# Binding a halobacterial response regulator domain

The target is a response regulatory domain-containing protein from Halobacteria, possibly a single domain of it.

Target sequence: MSILYVSKSAVIADDDETIRSILQYKLSNAGYDLTVCHDGEECRQALDGGVTPDVVVLDVMMPRMKGTQVLRTIRRGELAVDPDVPVVMLTSRGQEADVLEGLDSGADEYLTKPFSPNELLARIDRLVGR

The site combines a helical surface with neighbouring loops, and the binder is a 70-residue minibinder that meets it with two helices.

Starting binder: SHEELRRLKVQYAALVATMASLSHQYDRTAAEKRPDHKRLAKLAGQRATTAEKMDDVGDQIIAVLEEINQ

Structure prediction before any mutation:
Amino acid sequence: MSILYVSKSAVIADDDETIRSILQYKLSNAGYDLTVCHDGEECRQALDGGVTPDVVVLDVMMPRMKGTQVLRTIRRGELAVDPDVPVVMLTSRGQEADVLEGLDSGADEYLTKPFSPNELLARIDRLVGR
Amino acid sequence: SHEELRRLKVQYAALVATMASLSHQYDRTAAEKRPDHKRLAKLAGQRATTAEKMDDVGDQIIAVLEEINQ
Repeated sequence: MSILYVSKSAVIADDDETIRSILQYKLSNAGYDLTVCHDGEECRQALDGGVTPDVVVLDVMMPRMKGTQVLRTIRRGELAVDPDVPVVMLTSRGQEADVLEGLDSGADEYLTKPFSPNELLARIDRLVGR
Repeated sequence: SHEELRRLKVQYAALVATMASLSHQYDRTAAEKRPDHKRLAKLAGQRATTAEKMDDVGDQIIAVLEEINQ
């Protein structure tokens, strides 16, 4: 029996080393090919440089370029990545108003810290599996 | 606290090492000419238990990080 296989891929951007490690482990074990970015500018460069993920996970507050700025750049079609790529935003308590006021209407999911890695994975799987 | 975070990170790193060892053992066993399926089932169970512990510790780490950052 032959199964048509299309690999799952994700870009993760978070400036916290420990969060990156936990998410990298969880998503890799779920079968995702990962690009892990340390801040928003690294993420923007990857998405413009030929990385074409099935989902992007963005922390809101990152050095050099905020996650909301990366999201806006994606949705405007300014990068090589598909402007409709699914995006999950990771927010902290107190950031919801800033995200909602800005261009947050373009994200597919918002997940408030503290979050469960299992919950994040489930949301990612749903977005990728549509 | 920062001390609790340090303790949790050590615990998480140890679980990562355990998972890597179990996965290596699983892969070696699965690659045998005649794989021992009882051993594969036992290793799979150990990996599942370890993954559950990693999920629990990971949840705690994320919660503690958010508390520190408030």

The target's helices contribute T18, I19, S21, I22, Y25, K26, P117 and N118, and its loops contribute D16, S92, R93 and K113 through S116. All structures and binding outcomes here are computed, not measured.

Each variant is made from, and compared with, the best design so far, called the baseline. Residues below belong to the binder unless marked as the target's.

## The first helix and its surroundings

I need a binder at least as good as the starting design. Does Y12→W clear that bar?

Prediction: Yes, and it surpasses it. On the first helix, tyrosine rests against target I22. Tryptophan spreads across target T18, S21, I22 and Y25 and hydrogen-bonds to that serine. The larger ring probably covers this surface better, even though K9 loses its hydrogen bond to target T18. W12 joins the baseline.

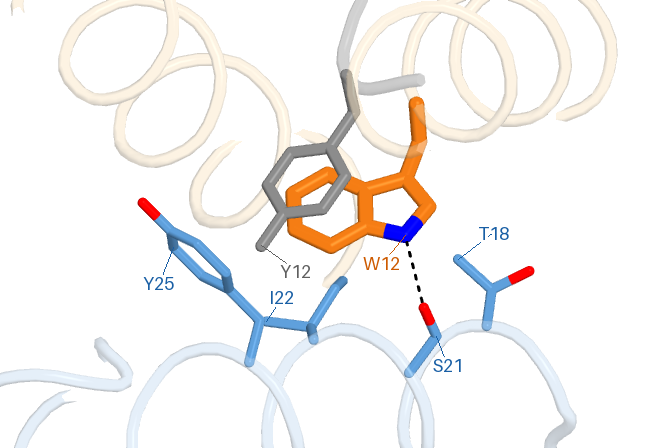
Y12→W, with the old side chain gray, the new one orange, and target T18, S21, I22 and Y25 blue. Each close-up shows one of several predicted models, with close polar atoms joined by dashes; the description keeps to bonds found in a majority of the models.

True or false: the H24→R variant binds less tightly than the baseline.

Prediction: False; binding is roughly equal. Neither histidine nor the longer arginine makes lasting contact with the target from this first-helix position, and H24 stays.

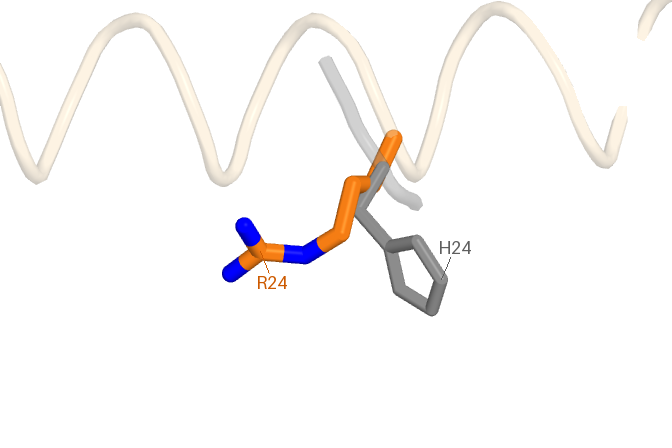
H24→R, with no target residue near enough to draw.

Does W12→L + M19→F + D59→P + L65→I loosen the binder's hold?

Prediction: Yes, the hold is reduced. L12 keeps only target Y25 from tryptophan's patch. Position 19 moves from grazing target Y25 to meeting target N29. On the second helix, position 59 trades target S116 for P117, and I65 reaches target D16 and T18 as well as I19. Losing the broad ring or placing proline in a helix could be costly, but neither is tested alone. The baseline stands.

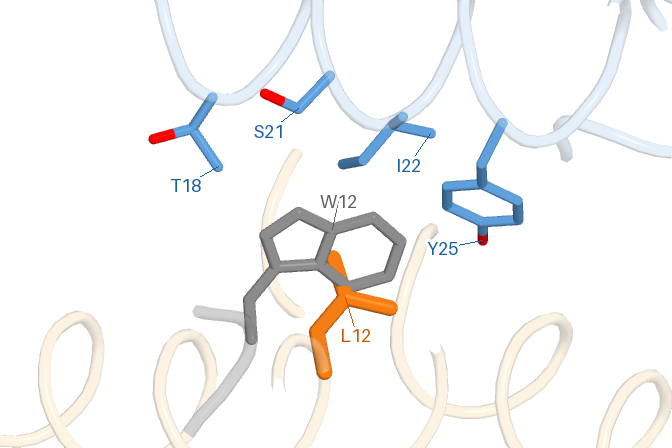
W12→L beside target T18, S21, I22 and Y25.

## Polar positions and nearby packing

How would you describe the impact of D55→F on binding?

Prediction: Strongly negative, most likely. D55, on the second helix, forms a salt bridge with target K26. Phenylalanine has no charge to pair with lysine, which may explain the loss, although the modelled complex is too uncertain to say where the ring goes. D55 stays.

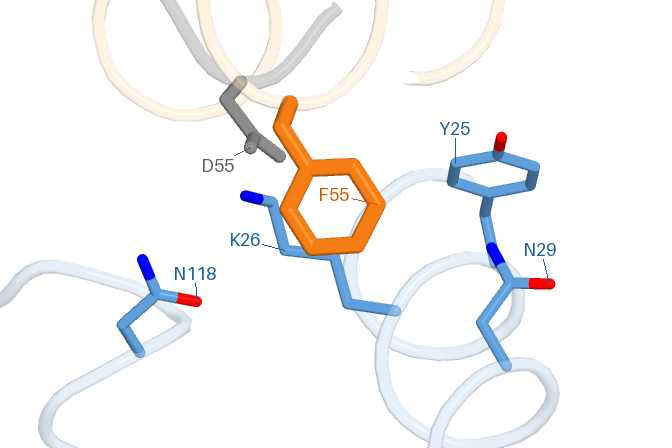
D55→F with target Y25, K26, N29 and N118.

Is it true that E66→L leaves binding unaffected?

Prediction: No, binding drops. Near the end of the second helix, E66 lies against target S92, K113 and P114, hydrogen-bonding to target S92 and the backbone of target R93. Leucine retains only target P114. These loops appear to need a polar partner, and E66 is kept.

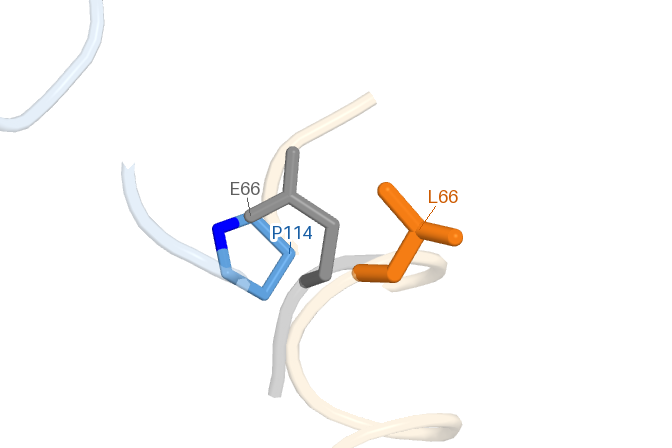
E66→L near target P114, with the old binder laid onto the new pose.

Is the S21→N variant at least as good as the baseline?

Prediction: Yes, it matches it. The binder's own position 21, on the first helix, has no stable target partner as serine or asparagine. The baseline is unchanged.

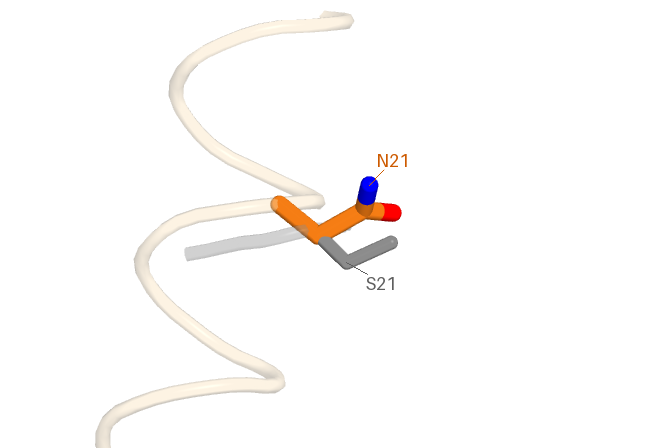
Binder S21→N, with no target residue within drawing range.

True or false: M19→W + D55→Q + I62→F + Q70→E weakens binding.

Prediction: True, this variant binds less tightly. W19 leans more fully on target Y25, but Q55 gives up the salt bridge to target K26. F62 keeps isoleucine's contacts with target I19, I22, F115 and P117 while losing target P114. The terminal residue, formerly brushing target S92 and R93, brushes only the latter, and E66 loses its hydrogen bonds. The missing polar links plausibly contribute, and nothing is carried forward.

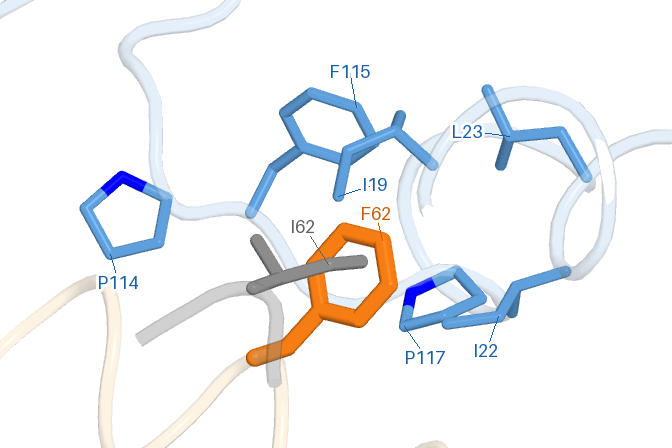
I62→F among target I19, I22, L23, P114, F115 and P117.

May I ask whether K9→T + W12→L + I62→V + E66→W reduces the hold on the target?

Prediction: Yes, the hold weakens. T9 lacks lysine's salt bridge to target D16, and L12 loses target T18, I22 and the hydrogen bond to target S21. The shorter V62 no longer reaches target I19, I22 or P114, while W66 touches only target P114. The binder also shifts, and I61 and L65 lose contacts. No single replacement can take the blame, and the baseline stands.

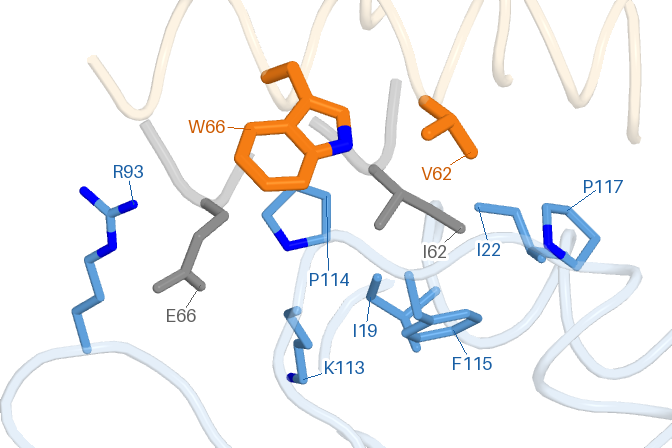
I62→V + E66→W with target I19, I22, R93, K113, P114, F115 and P117.

## The helical framework and the face it presents

What impact does A17→P have on binding?

Prediction: Positive, most likely. Neither residue steadily touches the target from this first-helix position, and E66 loses its hydrogen bond to the backbone of target R93. The contacts do not explain the gain, and proline usually disrupts helices, so this is no general rule. P17 enters the baseline.

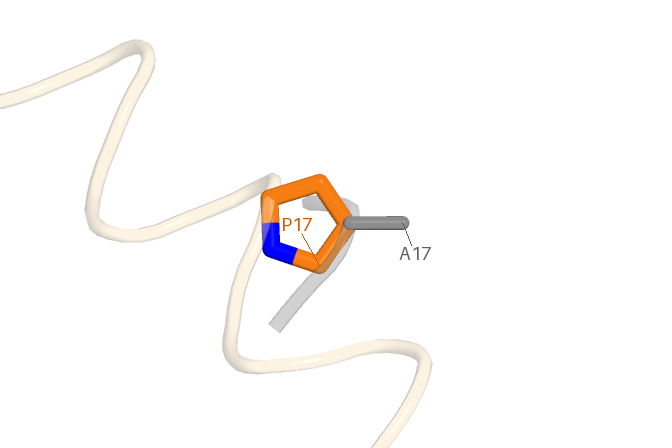
A17→P, with no target residue close enough to show.

Would E66→H leave binding unaffected?

Prediction: No, binding would drop. Histidine remains against target K113 and P114 but loses target S92, hydrogen bond included, while I62 parts from target P114. Polarity alone seems insufficient here; glutamate's reach and charge probably matter. E66 stays.

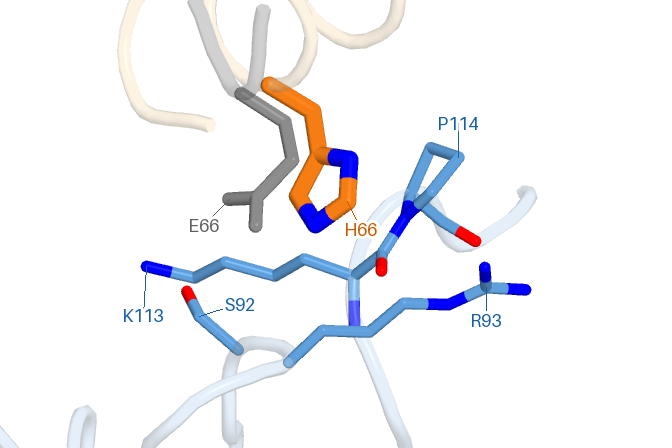
E66→H beside target S92, R93, K113 and P114.

I need to at least equal the baseline. Does G58→A manage that?

Prediction: Yes, it comes out level. Glycine, on the second helix, only skims target I22, whereas alanine's methyl group settles against it. E66 regains its bond to target R93, but I62 loses target I22, so the changes may cancel. The baseline keeps glycine.

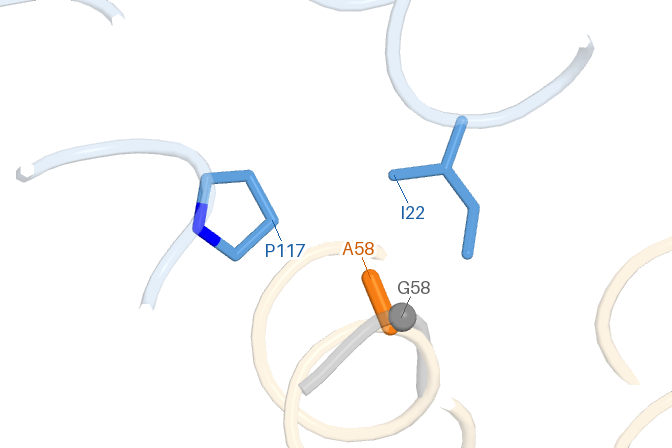
G58→A with target I22 and P117.

True or false: the A51→Y variant binds less tightly than the baseline.

Prediction: True, and by a wide margin. Alanine, on the second helix, hardly meets target Y25. Tyrosine presses against target Y25 and N29 and hydrogen-bonds to target K26, while E66 regains its bond to target R93. These added contacts do not explain the loss, though the bulky ring may crowd this end of the site. A51 stays.

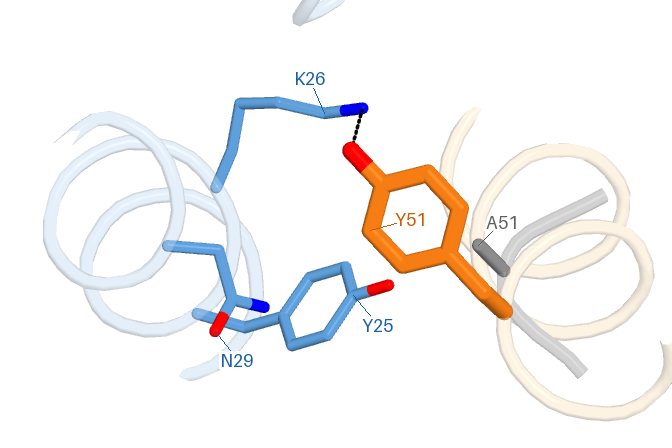
A51→Y beside target Y25, K26 and N29.

Does S23→Q + G45→A + E52→A + G58→A reduce how well the binder holds on?

Prediction: No, the hold becomes firmer. Positions 23, 45 and 52 have no lasting target contact before or after. A58 again takes over target I22 from I62, K9 gains a salt bridge to target D16, and E66 bonds to the backbone of target R93. Replacing glycines with alanine may steady the second helix, but G58→A alone is neutral, so the gain seems to need at least one of the others. All four enter the baseline.

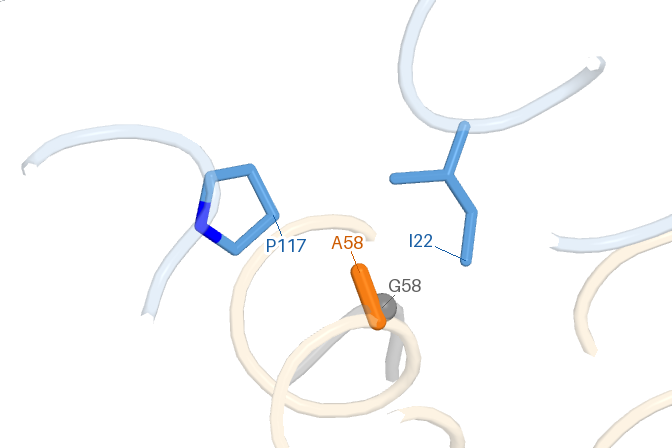
G58→A in the combined variant, beside target I22 and P117.

## Along the second helix

How would you describe the effect of Q60→R on binding?

Prediction: Negligible, most likely. Neither side chain engages the target consistently. D55 loses its hydrogen bond to target N118, which suggests that this bond is dispensable. Q60 stays.

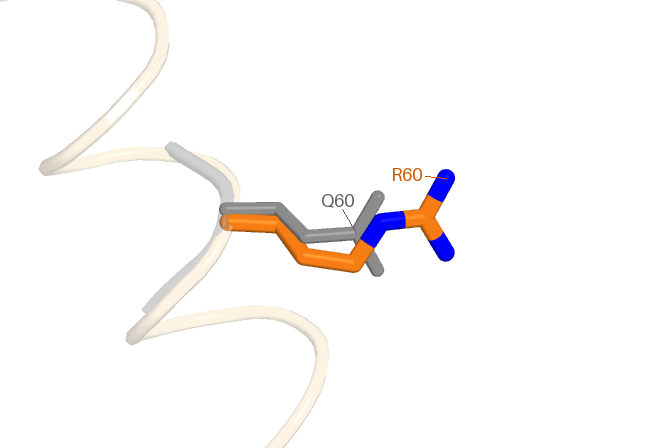
Q60→R, with no target residue near enough to appear.

Is it true that D55→N leaves binding as it is?

Prediction: No, binding drops sharply. Asparagine is about the size of aspartate but uncharged. The salt bridge to target K26 becomes a simple hydrogen bond, and the bond to target N118 disappears. Together with the phenylalanine result, this points to negative charge as the essential feature. D55 is kept.

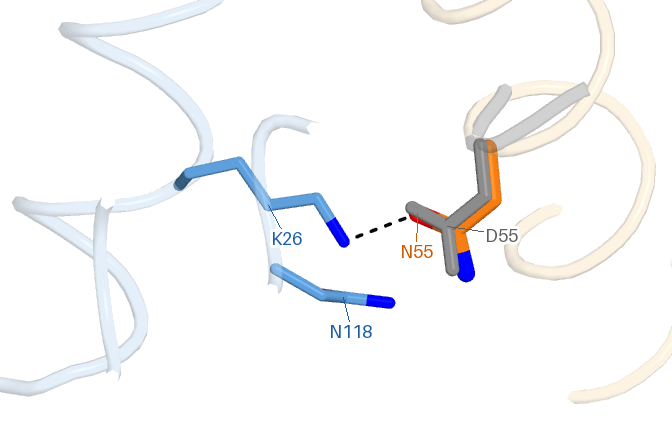
D55→N with target K26 and N118.

Does I61→Q reach the bar set by the baseline?

Prediction: Yes, it matches it. Glutamine lies against target T18 and I22 just as isoleucine does, perhaps using the nonpolar stretch of its side chain. Elsewhere, K9 switches its salt bridge from target D16 to E17 and leaves target T18, W12 loses packing against target S21, and I62 regains target I22. With no predicted gain, I61 stays.

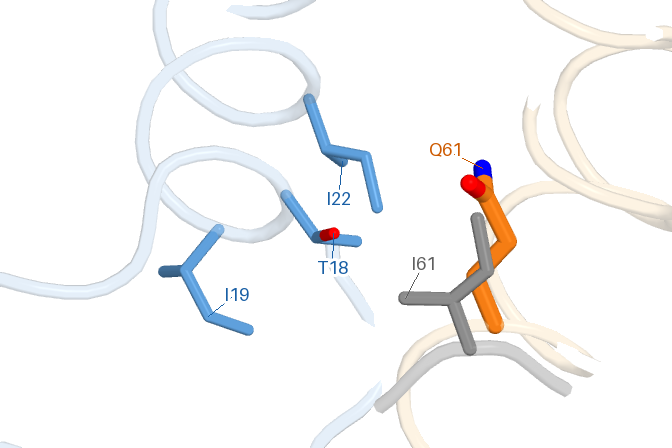
I61→Q beside target T18, I19 and I22.

True or false: K9→A + A63→S + L65→E + E66→K binds less tightly than the baseline.

Prediction: True, far less tightly. A9 loses the salt bridge to target D16, while position 63 still only grazes target P114. E65 keeps target I19 and pairs with target K113, but sits near the negative target D16. K66 loses glutamate's hydrogen bonds and approaches the positive target R93, and D55 loses its bond to target N118. Repulsion between like charges plausibly adds to the lost links, though the replacements are not separated. None is kept.

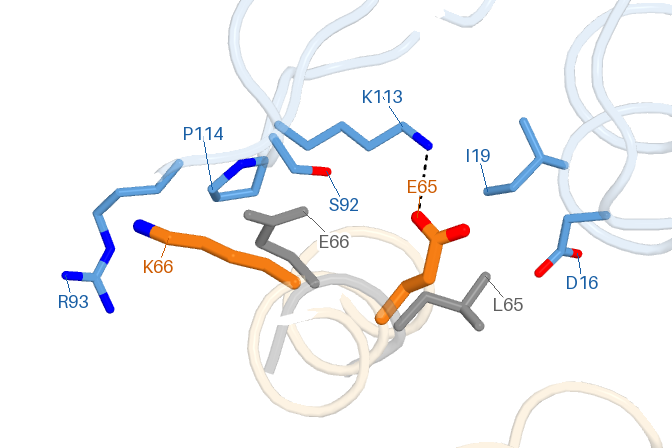
L65→E + E66→K with target D16, I19, S92, R93, K113 and P114.

## The whole interface

The best design carries Y12→W + A17→P + S23→Q + G45→A + E52→A + G58→A. It is predicted to bind far better than the start, with a confidently modelled interface.

Final binder: SHEELRRLKVQWAALVPTMASLQHQYDRTAAEKRPDHKRLAKLAAQRATTAAKMDDVADQIIAVLEEINQ

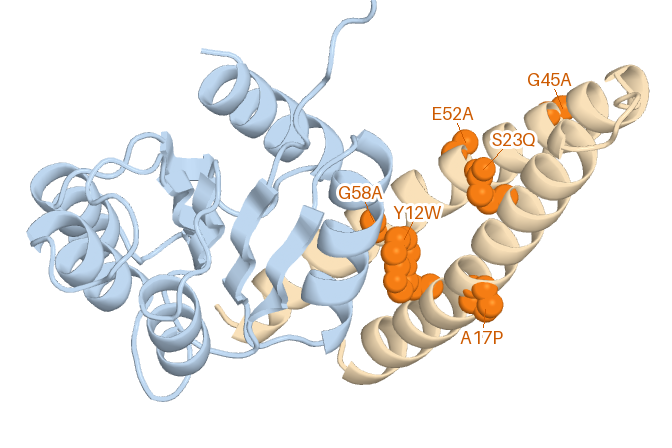
The final complex, with the target pale blue, the binder pale orange and side chains that differ from the start as orange spheres.

The predictions favor a nonpolar centre flanked by acidic side chains: aspartate at 55 to pair with target K26, and glutamate at 66 to hydrogen-bond with the target's S92–R93 loop. They also favor tryptophan at 12, spanning target S21, I22 and Y25. In the final model, I62 fits against target P114, F115 and P117, while M19, M54, A58 and L65 add nonpolar packing and K9 pairs with target D16, though no single replacement shows these to be essential.

Position 61 tolerates glutamine, and the replacements tried at 21, 24 and 60 matter little. The predictions argue against removing the charge at 55 or 66, against a bulky ring at 51 and, more tentatively, against placing like charges beside target D16 and R93.